The target was an AB hydrolase-1 domain-containing protein from the Pentapetalae, a group of flowering plants. Its binding site comprised a largely hydrophobic set of β-strands with adjoining helices and loops. The starting design, a 67-residue minibinder, met it with one strand and two helices. None of the binders was made or assayed, so all structures and outcomes are predictions.

Target sequence: MSKCFFSFTESKNWCYRSAFTKSGLRSTFTDLKDGTVMHCWVPNPETRKEAESKPNLLLIHGQGANALWQWADIIRHVTPYFNVYVPDLVFFGDSFTTRPERTESFQAECLMRVMEANSVRKLSLVGLSYGGFVGYSMAAQFKDVVERVVICCAGVCMEENDLRDGVFRVSDLEEAVRILVPQTPGEA

Starting binder: GPSSFVPRVIVAPRDDDPDTEAFLRAALKIAERELEEEVRLARERGSPNLPALEALLAQVRAELRRL

Folding the sequences together gives this model.
Amino acid sequence: MSKCFFSFTESKNWCYRSAFTKSGLRSTFTDLKDGTVMHCWVPNPETRKEAESKPNLLLIHGQGANALWQWADIIRHVTPYFNVYVPDLVFFGDSFTTRPERTESFQAECLMRVMEANSVRKLSLVGLSYGGFVGYSMAAQFKDVVERVVICCAGVCMEENDLRDGVFRVSDLEEAVRILVPQTPGEA
Amino acid sequence: GPSSFVPRVIVAPRDDDPDTEAFLRAALKIAERELEEEVRLARERGSPNLPALEALLAQVRAELRRL
Repeated sequence: MSKCFFSFTESKNWCYRSAFTKSGLRSTFTDLKDGTVMHCWVPNPETRKEAESKPNLLLIHGQGANALWQWADIIRHVTPYFNVYVPDLVFFGDSFTTRPERTESFQAECLMRVMEANSVRKLSLVGLSYGGFVGYSMAAQFKDVVERVVICCAGVCMEENDLRDGVFRVSDLEEAVRILVPQTPGEA
Repeated sequence: GPSSFVPRVIVAPRDDDPDTEAFLRAALKIAERELEEEVRLARERGSPNLPALEALLAQVRAELRRL
């Protein structure tokens, strides 16, 4: 039997890509025409008829991750119920820009343009850690598109908020701002 | 002094409808999985955040049971 040697990272990437394709997703690139190119895993078009009956779900990875590494273990559990979109944030995975912006607001604008290119008019999102701040920014900027959010933040420094450890249910997205954004001037 | 780290799960559901329940189930399962890893890491490193993370994980699990 011949022996084949390859890195654990290469094996993991292959397995992760396989998990995504087996779940009915395909890799795409969207040129935003401003020096930004966004990579996103999107529903395969061959399932379009079933796609019309499912809500849209955007999964936003955190710092130090990308679409594959963040979501590979869960993707098969969500695609039966949602049209799932899994982007690489700018500077992560296969997404890049020549623009100077480095803010979560810029990331949110890029993600919205990807969603528009995929004809997504309504969506729910889950944002993890840094991706939570991106998701929040997206919800605040595009209220008529973002219907539901869950943000699982790793944390922020907050000195005067009545925020404690726990699950915070809010009735509107603007109240979520008061929970997430530090109120202390000059420190974060 | 040193920054205070407070982990959170923020849930902004719409009105009661079937898509909201399905979304919350999926999203809170994701949050549960993430918090399980955070708890594991906090235990390994002896983090002072461990009690807060354990409490948050328990709350996420309680929310899932209500669905």

## Mutant 1: position 59

Arginine was put in place of Gln59, a residue of the binder's second helix that hydrogen-bonded to the backbone of target Val167. For this variant, the predicted affinity declined. Arginine found no lasting partner, and binder Arg8 and Glu34 also lost packing, so the longer, charged side chain probably suited this pose poorly.

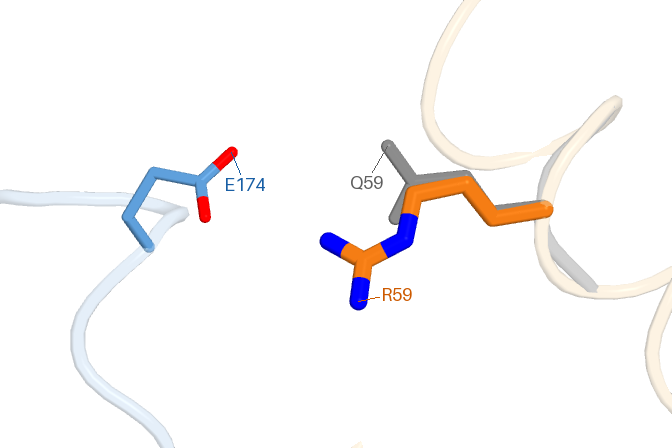
Arginine in place of Gln59 near target Glu174, with the old binder overlaid on the new pose (old side chain gray, new orange, target residues blue). The close-ups each come from a single predicted structure, whose polar contacts are dashed; the text follows the consensus of the predictions, so the two can differ.

## Mutant 2: positions 4, 9, 26 and 59

The starting design next received tyrosine in place of Ser4, phenylalanine in place of both Val9 and Gln59, and glutamate in place of Ala26. Ser4 had grazed target Val156 and Cys157, Ala26 had rested on Phe82, and Gln59 had bonded to Val167. Val9 had packed against target Cys152 and paired with the backbone of Gly166 and Phe168. The combination was a heavy loser for predicted binding. It could not be docked reliably, and no single swap could be blamed.

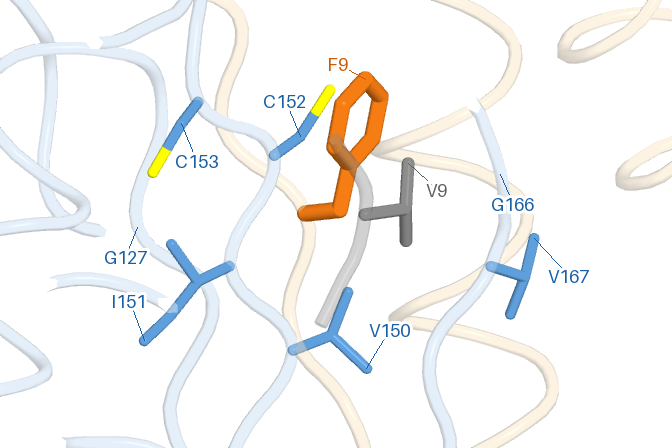
Phenylalanine in place of Val9, overlaid on the earlier pose near target Ile151, Cys152 and Cys153.

## Mutant 3: position 23

Aspartate was tried in place of Phe23, whose ring projected from the first helix among target Leu57, Phe82, Ser124 to Val126 and Arg148 to Val150. The modelled grip was far looser than before. No credible complex emerged, presumably because a small, charged group could neither fill this mostly nonpolar pocket nor tolerate burial.

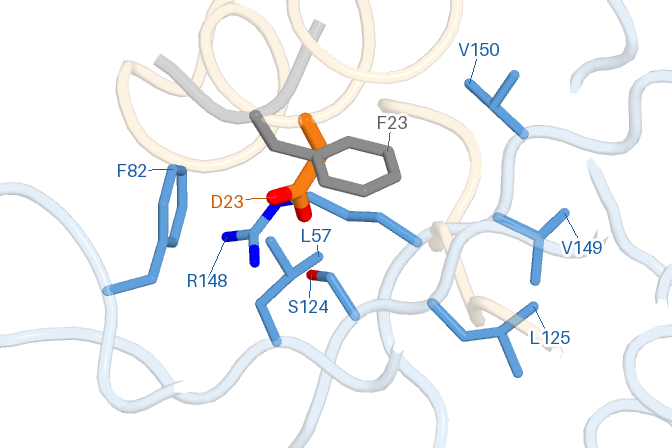
Aspartate in place of Phe23, overlaid on the earlier pose among target Leu57, Phe82 and Val150.

## Mutant 4: position 11

Isoleucine was put in place of Val11, a strand residue that packed on target Val150 and made backbone hydrogen bonds with Phe168 and Val170. The predicted affinity improved, making this the best design so far. Isoleucine kept the Val150 contact but not the hydrogen bonds. The contacts did not explain the gain, although a larger β-branched side chain may have filled the space better.

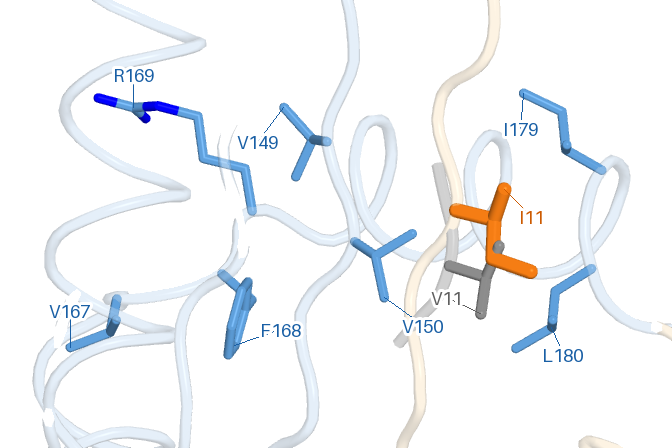
Isoleucine in place of Val11, near target Val149, Val150 and Phe168.

## Mutant 5: positions 8, 11, 22 and 59

This mutant had phenylalanine in place of Arg8, valine in place of Ile11, methionine in place of Ala22 and arginine in place of Gln59. Arg8 had paired with the backbone of target Cys153, Ile11 had packed on Val150, and Ala22 had brushed Phe82, while Gln59 no longer had a stable partner. The set was a predicted winner for binding and became the best design so far.

The pose shifted. Phe8 packed on target Val150 to Cys152, Val11 met Val149 and Leu173, and Met22 reached Pro55, Tyr81 and Phe82. Arg59, unfavorable alone earlier, skimmed Leu180 and Val181. Added hydrophobic contact was a plausible cause, though this comparison isolated no swap.

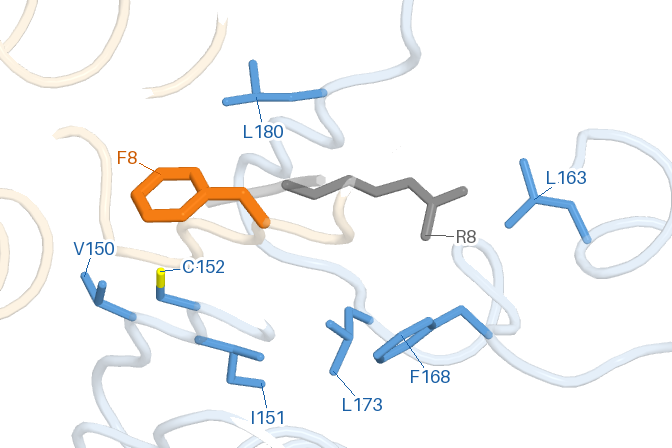
Phenylalanine in place of Arg8, near target Val150, Ile151 and Cys152.

## Mutant 6: position 27

Glycine was put in place of Ala27, which packed from the first helix onto target Val150. The computed grip was about as tight as before, and alanine was kept. Glycine only grazed target Val126 and Val150, but new packing by binder Val6 and Leu35 may have offset the missing methyl group.

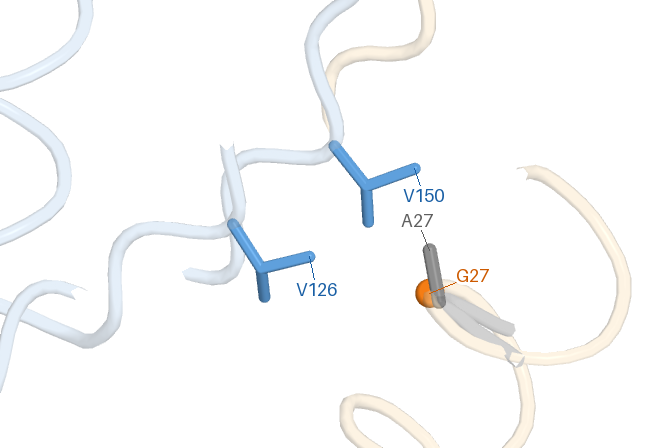
Glycine in place of Ala27, beside target Val126 and Val150.

## Mutant 7: position 27

Proline was then tried in place of Ala27, at the same contact with target Val150. The predicted affinity fell steeply, and no reliable pose was found. Since glycine had been tolerated, the likely cause was distortion of the helix by proline, which has a constraining ring and no backbone amide hydrogen.

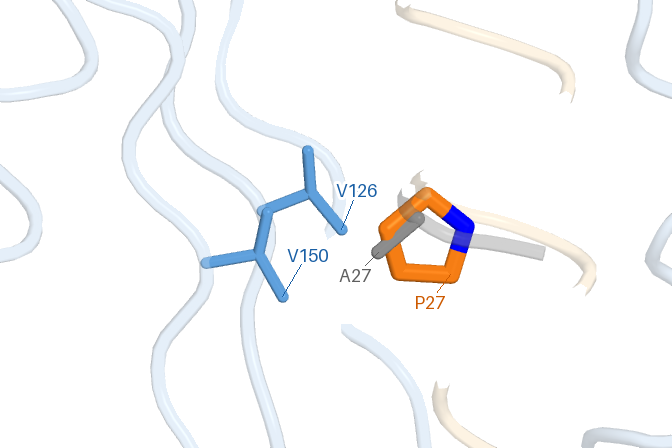
Proline in place of Ala27, beside target Val126 and Val150.

## Mutant 8: positions 23, 24, 34 and 63

Leucine was put in place of Phe23, phenylalanine in place of Leu24, and aspartate in place of both Glu34 and Glu63. Phe23 had occupied its pocket and Glu34 had packed on target Leu128, whereas Leu24 and Glu63 had lightly touched Val150 and Arg178, respectively. The set was a major loser for modelled binding. Its placement was unresolved. Leucine may have underfilled the pocket, but the other swaps could also have been responsible.

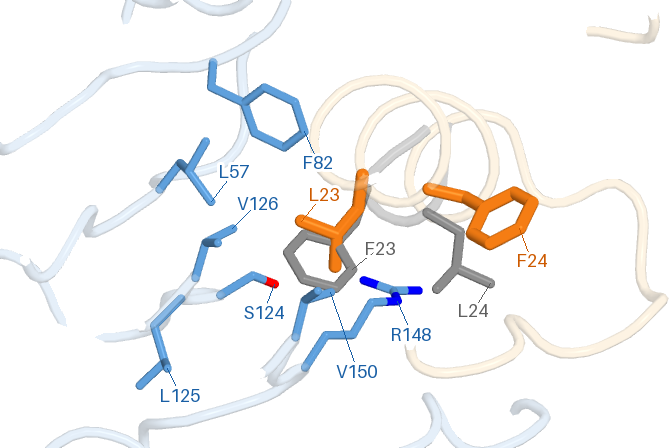
Leucine in place of Phe23 and phenylalanine in place of Leu24, near target Leu57, Phe82 and Val150.

## Mutant 9: position 49

Phenylalanine was tried in place of Asn49, which lay against target Cys157 from the second helix. The predicted grip was much looser. The ring found target Leu163, but the binder shifted, parting Thr20 from target Arg148 and Phe23 from Leu125 and Val126. New contacts along the binder's strand apparently could not repay these losses.

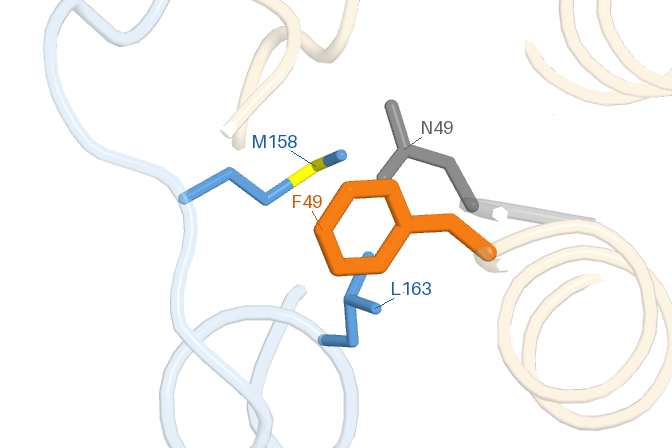
Phenylalanine in place of Asn49 near target Met158 and Leu163, with the old binder overlaid on the new pose.

## Mutant 10: positions 9, 14, 22 and 24

Here tyrosine stood in place of Val9, leucine in place of Arg14, glutamine in place of Met22 and alanine in place of Leu24. Val9 had paired with the backbone of target Ile151, Met22 had covered Pro55, Tyr81 and Phe82, Leu24 had grazed Val150, and Arg14 had lacked a regular partner. The computed affinity dropped sharply, with no dependable pose. As in mutant 2, an aromatic ring at position 9 may have crowded the strand, but it was never tested alone.

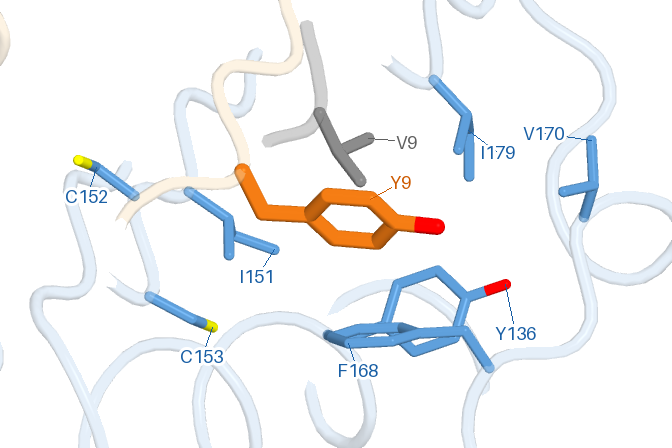
Tyrosine in place of Val9, overlaid on the earlier pose near target Ile151, Cys152 and Phe168.

## Mutant 11: position 4

Tyrosine alone was put in place of Ser4, a loop residue that skimmed target Cys157 to Glu159 and Pro182. The swap was a severe loser for predicted binding. Tyrosine packed on target Leu163, but binder Ala31 left target Cys152, and binder Arg14 approached target Arg169. Lost packing and repulsion between the arginines may have outweighed the new contact.

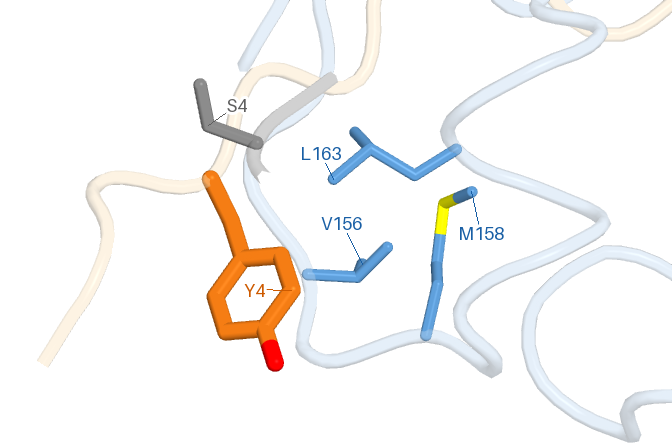
Tyrosine in place of Ser4 near target Val156, Met158 and Leu163, with the old binder overlaid on the new pose.

## Mutant 12: position 22

Alanine was restored in place of Met22, removing the side chain that spanned target Pro55, Tyr81 and Phe82. The modelled grip was looser than before. Alanine reached only Phe82, the pose moved, and binder Phe23, Ala31 and Glu34 each lost packing. Methionine's nonpolar reach therefore seemed to help seat the first helix.

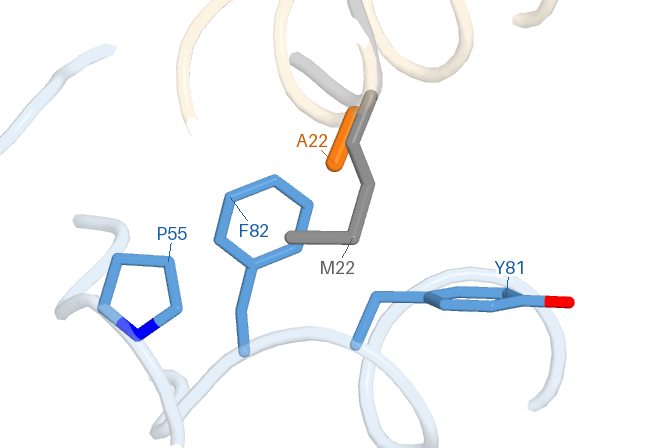
Alanine in place of Met22, beside target Pro55, Tyr81 and Phe82.

## Mutant 13: position 34

Glutamine was put in place of Glu34, which packed on target Leu128. The predicted affinity declined. The pose shifted, leaving glutamine in only faint contact with target Gln70, Leu128 and Cys152. Poorer packing may have mattered, but glutamate had formed no salt bridge, so the value of its charge remained unexplained.

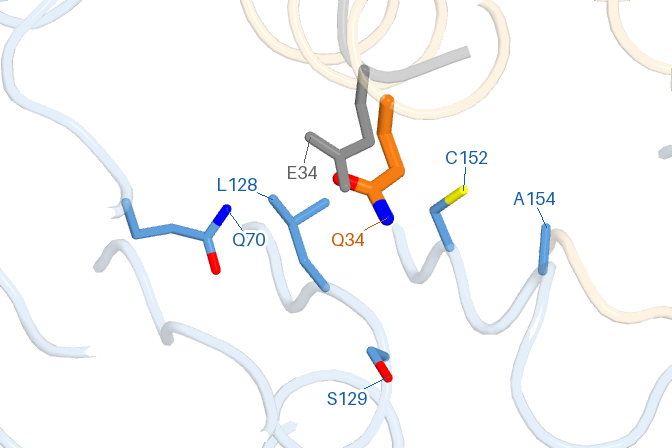
Glutamine in place of Glu34, near target Gln70, Leu128 and Cys152.

## Mutant 14: position 13

Valine was put in place of Pro13, which lay just beyond the binder's strand and lightly touched target Glu147 and Arg148. This was a predicted winner for binding and became the best design so far. Valine packed on target Arg148 and formed a backbone hydrogen bond with Ala176, while binder Arg59 gained a bond to the backbone of target Val181. Valine favors extended conformations and supplies the amide hydrogen that proline lacks, so it probably prolonged the strand pairing.

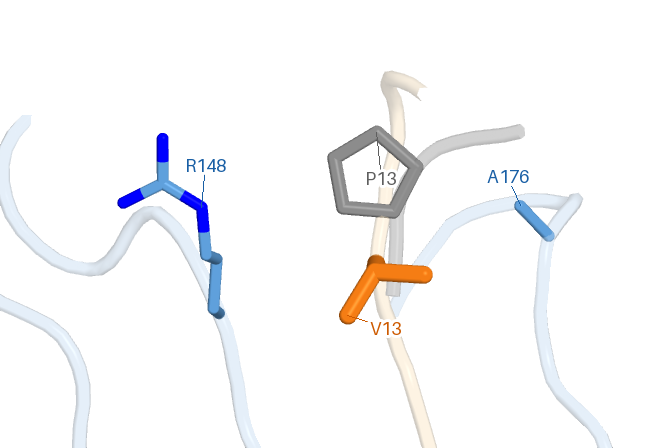
Valine in place of Pro13 near target Arg148 and Ala176, with the old binder overlaid on the new pose.

## Mutant 15: position 66

Glutamate was tried in place of Arg66, which sat near the like-charged target Arg178. The computed grip was essentially unchanged, and arginine was kept. Glutamate formed no persistent contact, suggesting that charge at this end of the helix mattered little.

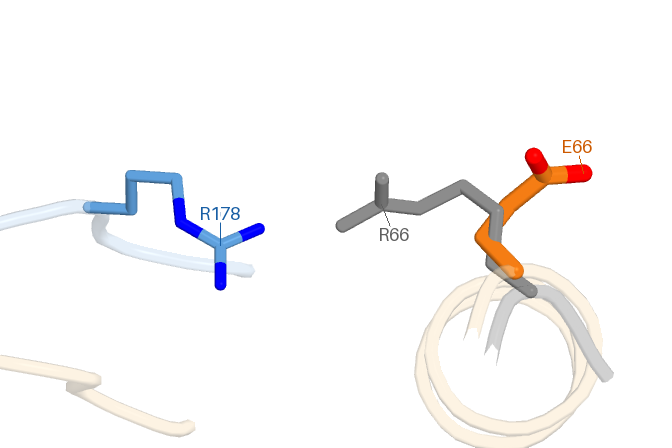
Glutamate in place of Arg66, near target Arg178.

## What the predictions favored

The best design overall was mutant 14, which differed from the start by Phe8, Val13, Met22 and Arg59. It was predicted to bind far better, with a confidently modelled interface.

Final binder: GPSSFVPFVIVAVRDDDPDTEMFLRAALKIAERELEEEVRLARERGSPNLPALEALLARVRAELRRL

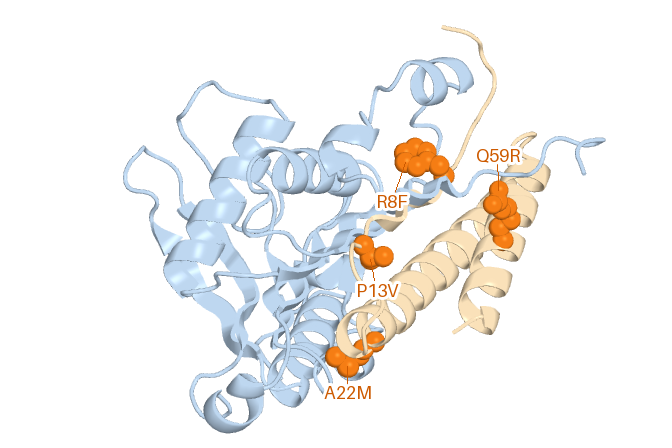
The final complex, with the target pale blue, the binder pale orange and side chains that differ from the start as orange spheres.

The predictions favored a hydrophobic binder segment, from Phe8 to Val13, hydrogen-bonded between the target's Val149 to Cys153 and Ala176 to Leu180 stretches, with valine preferred to proline at its end. On the binder's first helix, they favored phenylalanine at 23 for the main pocket, a long nonpolar side chain at 22, a small one at 27 and glutamate at 34. Salt bridges joined binder Arg14, Asp17, Arg33 and Glu63 to target Glu174, Arg148, Asp73 and Arg178, respectively, although none was probed alone. Arginine at 59 found a partner only after the pose had changed.

The predictions argued against aspartate in the pocket, proline at binder position 27, and aromatic rings at positions 4, 49 and, less certainly, 9. The rings at 4 and 49 each reached target Leu163, but at the apparent cost of packing along the first helix.